# Minibinder mutations against a Bacillus MarR family regulator

The target was a MarR family winged helix-turn-helix transcriptional regulator from the Bacillus subtilis group.

Target sequence: MLKKDDPREEVIINAFRTSTLLERISRNLVSKAGLTSLHQCVILENLLNSGDLSLKDLVGKTSVTKQNMTGMVDRLRQNGFVTTFDSPQDRRITLVRITSKGKQALSDANNLSAQSNKVAFKSFGQEDIIAFNHYLELMISNLIDLK

Starting binder: SNDDLAPDDDIEEAIDDVKDLIDEIEDALAKEVLDDETIKVFNKILKGLNAMLKILEAAINDGIGVPDDEMLEIVFYRKLYAFYFNVRLHAARQ

Backbone model:
């Protein structure tokens, strides 16, 4: 399928290997922070930034289905990262609130991500990082037309 | 070794992803007007994906797991096969 020694094919292969490694590293960082998915980080970030949110609000802010959101919030609650309570304005609505433990887990995940980024770019100068990102943006722009 | 095994959740997610791609390719083979070379390419990809699925399902069903480095290769090749399928399908539709 790929031609041996074609630099364009080598870049494509390496892009997919990089993506696969980044996904694995991200899951490991989240697990070290006591979370089970990147979606849980996104939920906690929305609660930190926006305050208490309903399940409907969280579904609207993420790509997670309503059914999956209920399970994720329940796991976050069981582990002490959030609490749930009835909305004072409408007792049919469940609100979700981030706890101090949830804020700490999110902070730990963010700190580990920053350390991972430092390692990932340790052999790069700043000008190299800027150029690399520019080349990725050009490639992304070309690939969007194939959708 | 057991110390280097991929988590079960990663194996289950990979099963779902590989099955989804198989379904997409089989749907294209059933519904699209494709030349013989495209059909051969899609069938070759399906062979690779089915081999991956066998490994993943055995890992869950038999409780033997998947070494983490083999899991990285499976996730990588699934992504690469998805790319080749989509590019070839796009060209076939032109």
């Amino acid at each position: 399928m790929l031609k041996k020694d074609d630099p364009r094919e080598e870049v494509i292969i390496n892009a997919f290997r990089t993506s696969t490694l980044l996904e694995r590293i991200s899951r490991n960082l989240v697990s070290k922070a006591g979370l089970t998915s990147l979606h849980q980080c996104v939920i906690l970030e929305n609660l930190l930034n926006s305050g208490d949110l309903s399940l409907k609000d969280l579904v609207g802010k993420t790509s997670v289905t309503k059914q999956n959101m209920t399970g994720m919030v329940d796991r976050l609650r069981q582990n002490g990262f959030v609490t749930t309570f009835d909305s004072p304005q409408d007792r049919r609505i469940t609100l979700v609130r981030i706890t101090s433990k949830g804020k700490q887990a999110l902070s730990d995940a963010n700190n580990l991500s920053a350390q991972s980024n430092k390692v990932a770019f340790k052999s790069f100068g700043q000008e190299d990082i800027i150029a690399f990102n520019h080349y990725l943006e050009l490639m992304i722009s070309n690939l969007i037309d194939l959708k | 070794s057991n110390d280097d095994l991929a988590p079960d959740d990663d194996i289950e997610e990979a099963i779902d992803d590989v099955k989804d791609l198989i379904d997409e390719i089989e749907d294209a083979l059933a519904k699209e007007v494709l030349d013989d070379e495209t059909i051969k390419v899609f069938n070759k990809i399906l062979k690779g994906l089915n081999a991956m699925l066998k490994i993943l399902e055995a890992a869950i069903n038999d409780g033997i797991g998947v070494p983490d480095d083999e899991m990285l290769e499976i996730v990588f090749y699934r992504k690469l096969y998805a790319f080749y399928f989509n590019v070839r399908l796009h060209a076939a539709r032109q």

All structures and effects on binding were computed by a predictive model, not measured.

## 1. V41W, E73Q, V75Y

Binder V41 grazed target M1, E73 formed a salt bridge with target R17, and V75 lay against target T20. The mutations were likely a setback. The model could not place the variant reliably, so the cause remained unclear.

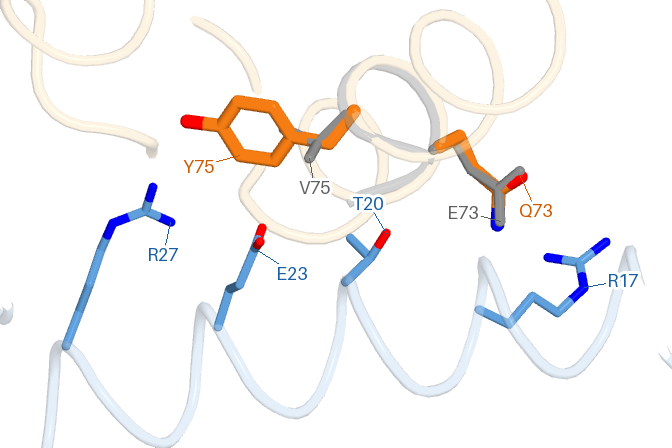
V75Y and E73Q near target R17, T20, E23 and R27, with old side chains gray, new ones orange and target residues blue. Dashes in these pictures mark polar contacts in a single prediction; only those that persist from model to model count as bonds in the text.

## 2. D10E, D23E, L72D

Binder D10 paired with target R27, L72 rested on target L21 and R24, and D23 had no stable contact. Introducing the mutations gave a predicted improvement in binding, and the variant became the parent sequence. E10 and D72 both formed salt bridges with target R24, suggesting that this arginine favored acidic neighbors.

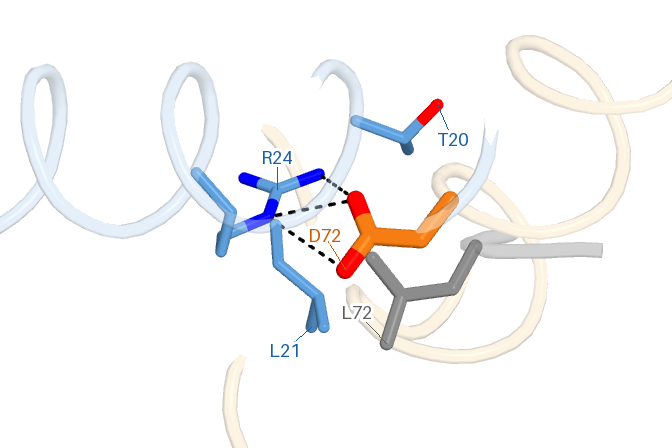
L72D beside target T20, L21 and R24.

## 3. D68E, D72K, Y84R

Binder D68 and D72 paired with target R24, while Y84 touched target M1, L2 and E9. Compared with the parent sequence, the variant was predicted to reduce affinity sharply. No dependable complex emerged. Repulsion between K72 and target R24 may have contributed.

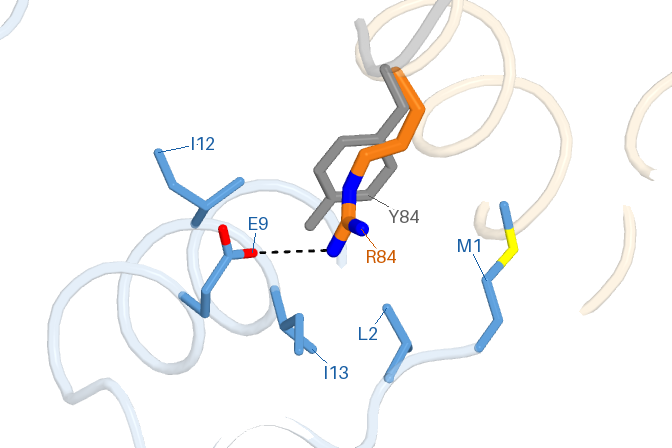
Y84R near target M1, L2, E9, I12 and I13.

## 4. D72E, L80I, F83L

Binder D72 contacted target T20 and R24, L80 touched target L2 and F16, and F83 covered target I12 and F16. Per the model, the mutations probably lowered affinity greatly. The binding mode was uncertain. All three preserved charge or hydrophobicity, so side-chain shape may have mattered.

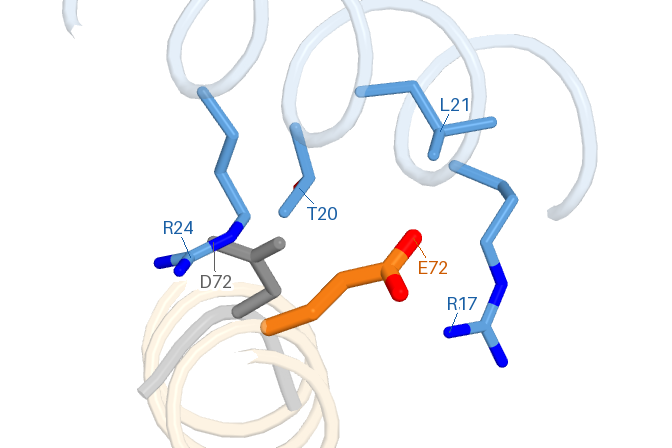
D72E near target R17, T20, L21 and R24.

## 5. V75S, L80V, N86L

Binder V75 lay against target T20, L80 touched target L2 and F16, and N86 had no regular partner. The mutations were likely an improvement and entered the parent sequence. S75 hydrogen-bonded to target E23, V80 retained target F16, and L86 reached target L146. Binder K79 also gained a hydrogen bond to target T20. Better polar pairing or the added hydrophobic contact could explain the gain.

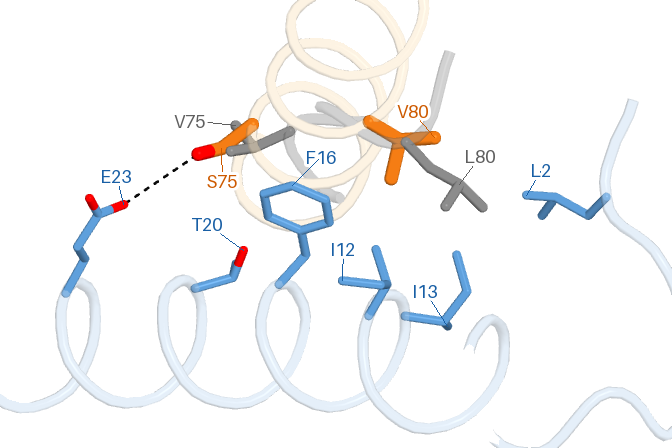
L80V and V75S with target L2, I12, I13, F16, T20 and E23.

## 6. E13A, D16N, F83Y

Binder E13 formed a salt bridge with target R27, F83 covered target I12 and F16, and D16 had no lasting contact. These changes brought a predicted decline in binding. Y83 kept both hydrophobic partners, whereas A13 had none. The lost salt bridge was a plausible cause, as was a hydroxyl on a nonpolar patch.

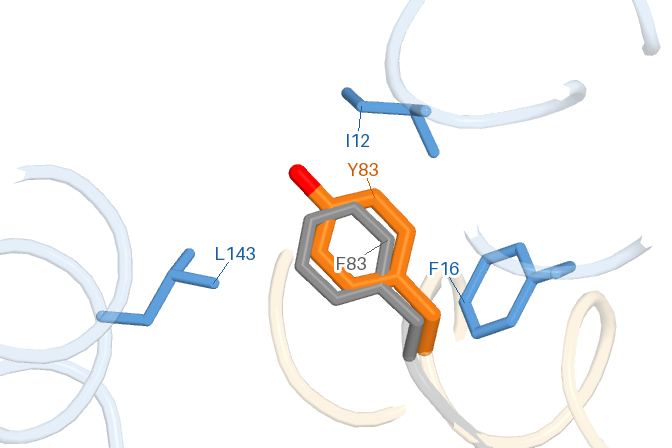
F83Y beside target I12, F16 and L143.

## 7. E10H, I45V, D72E

Binder E10 paired with target R24 and R27, D72 contacted target T20 and R24, and I45 had no steady partner. Relative to the parent sequence, predicted affinity fell steeply. The variant had no well-defined placement. D72E had now appeared in two large declines, though the loss of E10's charge could also account for this one.

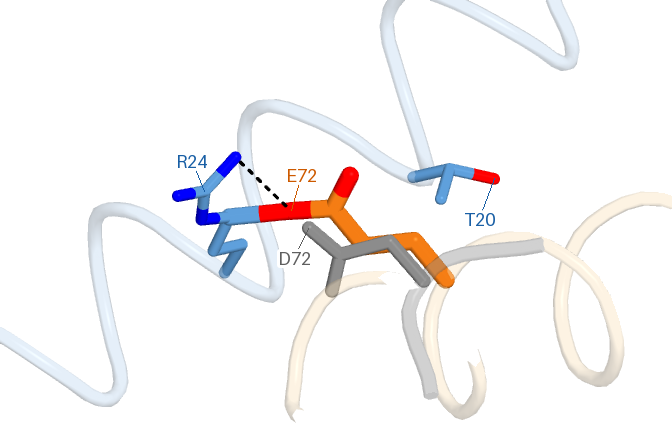
D72E beside target T20 and R24.

## 8. D72N, F76R, L86R

Binder D72 paired with target R24, F76 sat against target I13, F16 and R17, and L86 touched target L146. According to the model, the mutations probably weakened binding severely. No reliable arrangement was found. Removing an acid and putting arginines at hydrophobic contacts plausibly disfavored this partly basic, partly nonpolar surface.

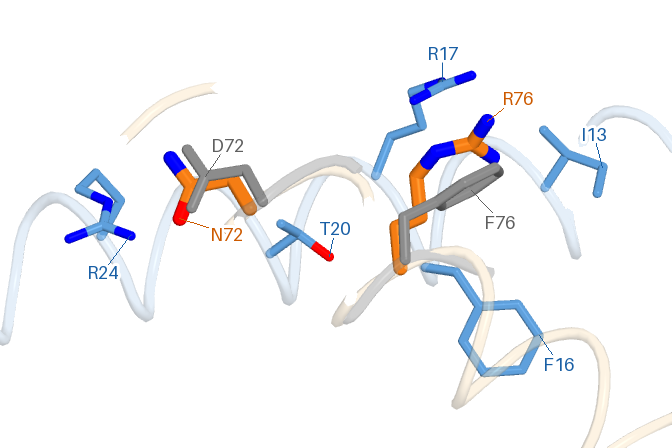
F76R and D72N overlaid on the parent's pose, with target I13, F16, R17, T20 and R24.

## 9. E10R, E13D, D68N

Binder E10, E13 and D68 made salt bridges to the target's R24 and R27 pair. The mutations were likely a major setback. The complex was poorly determined, perhaps because reversing, shortening and neutralizing these acids disrupted the charge pairing.

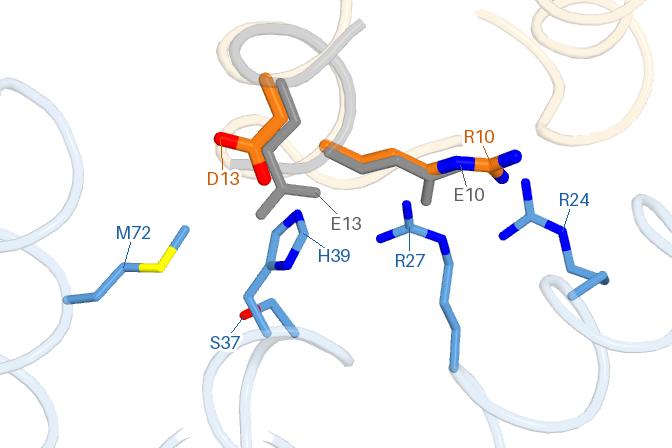
E10R and E13D overlaid on the parent's pose, with target R24, R27, S37, H39 and M72.

## 10. I45M, D68Q, V80F

Binder D68 paired with target R24, V80 touched target F16, and I45 had no persistent contact. Introducing the mutations produced a large decline in predicted binding. Q68 still touched target R24 but lacked the salt bridge. F80 reached target L2, while binder F76 lost target I13 and K79 lost its hydrogen bond to target T20. Lost charge and crowding by the new ring may have outweighed hydrogen bonds gained elsewhere.

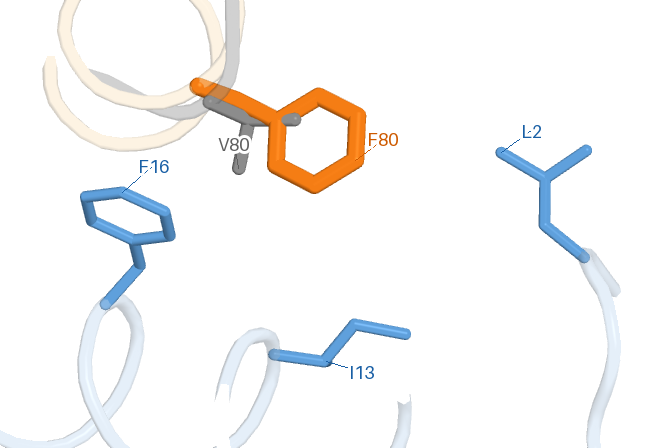
V80F near target L2, I13 and F16.

## 11. D9T, E10Q, F76L

Binder D9 paired with target R75, E10 paired with target R24 and R27, and F76 sat against target I13, F16 and R17. The variant was predicted to have much lower affinity than the parent sequence. Its position on the target was unresolved. Neutralizing E10 or losing the ring of F76 may have been responsible.

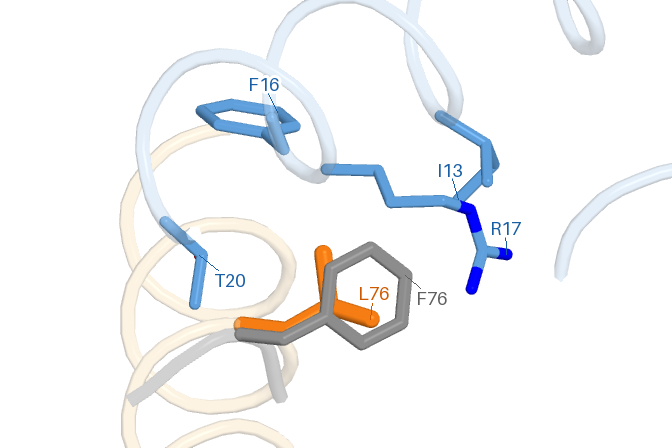
F76L beside target I13, F16, R17 and T20.

## 12. K79F, Y84W, L86F

Binder K79 lay on target F16, hydrogen-bonded to target S19 and T20, and paired with target E23. Y84 touched target M1 and L2, and L86 touched target L146. Per the model, the mutations probably cut affinity substantially. No trustworthy complex resulted. Phenylalanine could not supply the polar bonds of K79, and the added bulk may have fitted poorly.

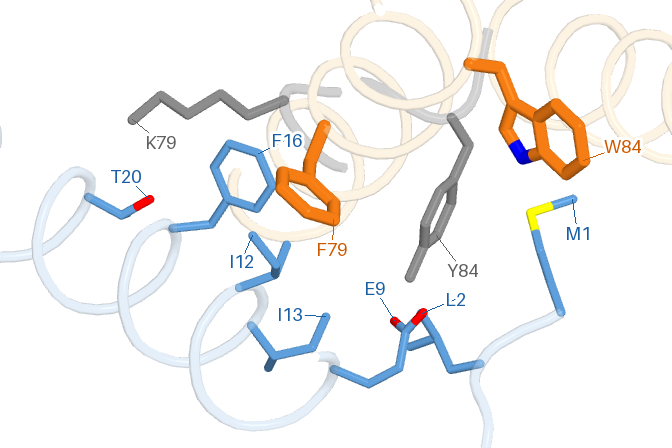
K79F and Y84W overlaid on the parent's pose, with target M1, L2, E9, I12, I13, F16 and T20.

## 13. D9Y, D16G, D20N

Binder D9 formed a salt bridge with target R75, while D16 and D20 had no consistent partners. The mutations were likely an improvement, and the variant became the parent sequence. Y9 lay against target T36 and R75, N20 met target T65 and Q67, and G16 brushed target T65, Q67 and N68. Binder E13 gained target N68 and M72, although L86 lost target L146. Removing the side chain at position 16 may have let the first helix settle closer.

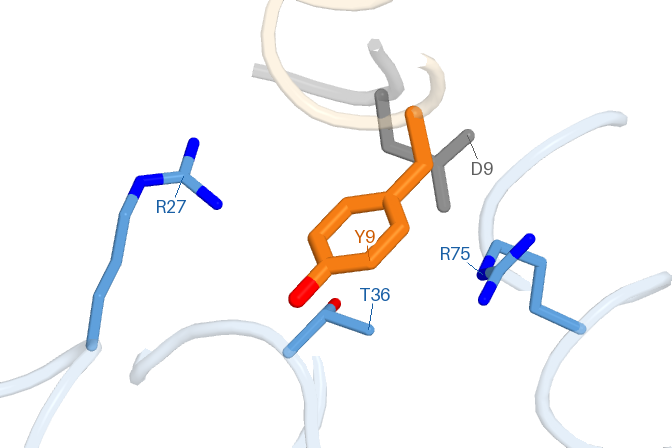
D9Y near target R27, T36 and R75.

## 14. Y9E, I64T, Y77Q

Binder Y9 rested on target T36 and R75, whereas I64 and Y77 had no stable target contacts. These mutations led to a predicted decline in binding. Binder E9 kept both partners and added a salt bridge to target R75, so the contacts did not explain the result.

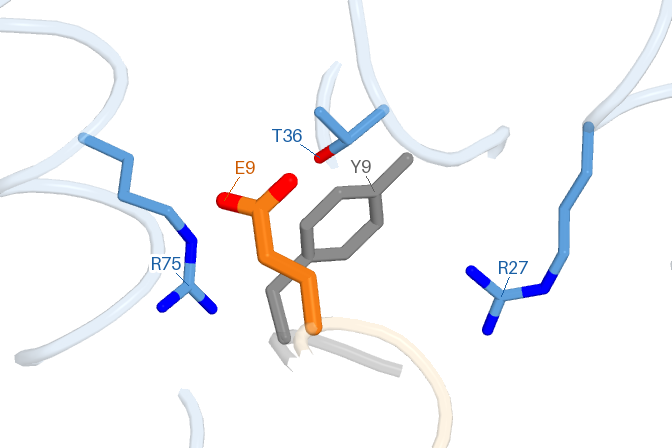
Y9E near target R27, T36 and R75.

## 15. E10D, N20S, F83I

Binder E10 paired with target R24 and R27, N20 met target T65 and Q67, and F83 covered target I12 and F16. Compared with the parent sequence, the variant was predicted to lose much of its affinity. Its placement was unreliable. Each replacement was smaller and may have fallen short of its partners, although the starting binder had accommodated D10.

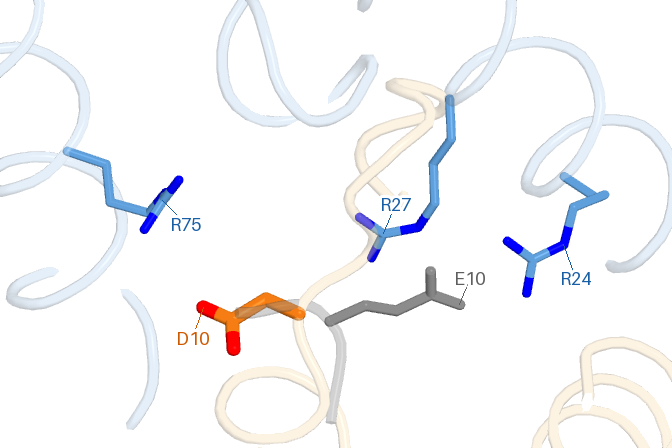
E10D overlaid on the parent's pose, with target R24, R27 and R75.

## 16. E13A, D17G, D68E

Binder E13 contacted target R27, N68 and M72, D17 hydrogen-bonded to target N68, and D68 paired with target R24. The model indicated that affinity probably dropped sharply. E68 kept its salt bridge, but A13 and G17 had no steady contacts. Binder Y9 lost target T36 and R75, and N20 lost target T65, suggesting that the first helix had loosened.

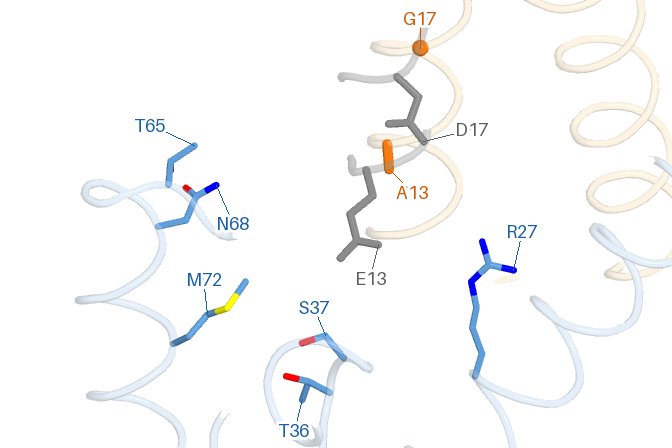
E13A and D17G with target R27, T36, S37, T65, N68 and M72.

## The best design and the target's preferences

Variant 13 was the best design, carrying the mutations of variants 2, 5 and 13. It was predicted to bind far better than the starting binder, with a confidently modelled interface.

Final binder: SNDDLAPDYEIEEAIGDVKNLIEEIEDALAKEVLDDETIKVFNKILKGLNAMLKILEAAINDGIGVPDDEMDEISFYRKVYAFYFLVRLHAARQ

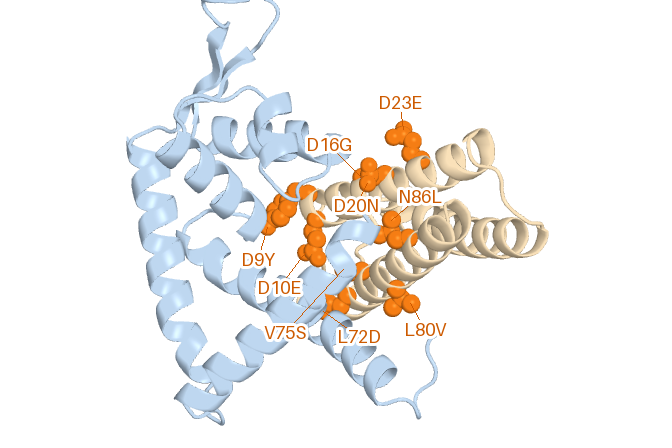
The final complex, with the target pale blue, the binder pale orange and side chains that differ from the start as orange spheres.

Because mutations always came in groups, preferences at single positions were inferences. The predictions favored acids facing target R24 and R27, namely glutamate at binder positions 10 and 13 and aspartate at 68 and 72. On the hydrophobic patch of target I12, I13 and F16, they favored binder F76 and F83 with a compact V80. Binder K79 and S75 supplied polar partners for target E23, with K79 also bonding to target S19 and T20. Along the binder's first helix, the favored set was Y9 against target T36 and R75, a minimal G16, and polar D17 and N20 facing target T65, Q67 and N68.

The predictions disfavored variants that neutralized or reversed the acids facing target R24 and R27, lengthened binder D72, removed the rings at 76 or 83, or put an aromatic side chain at 79 or 80.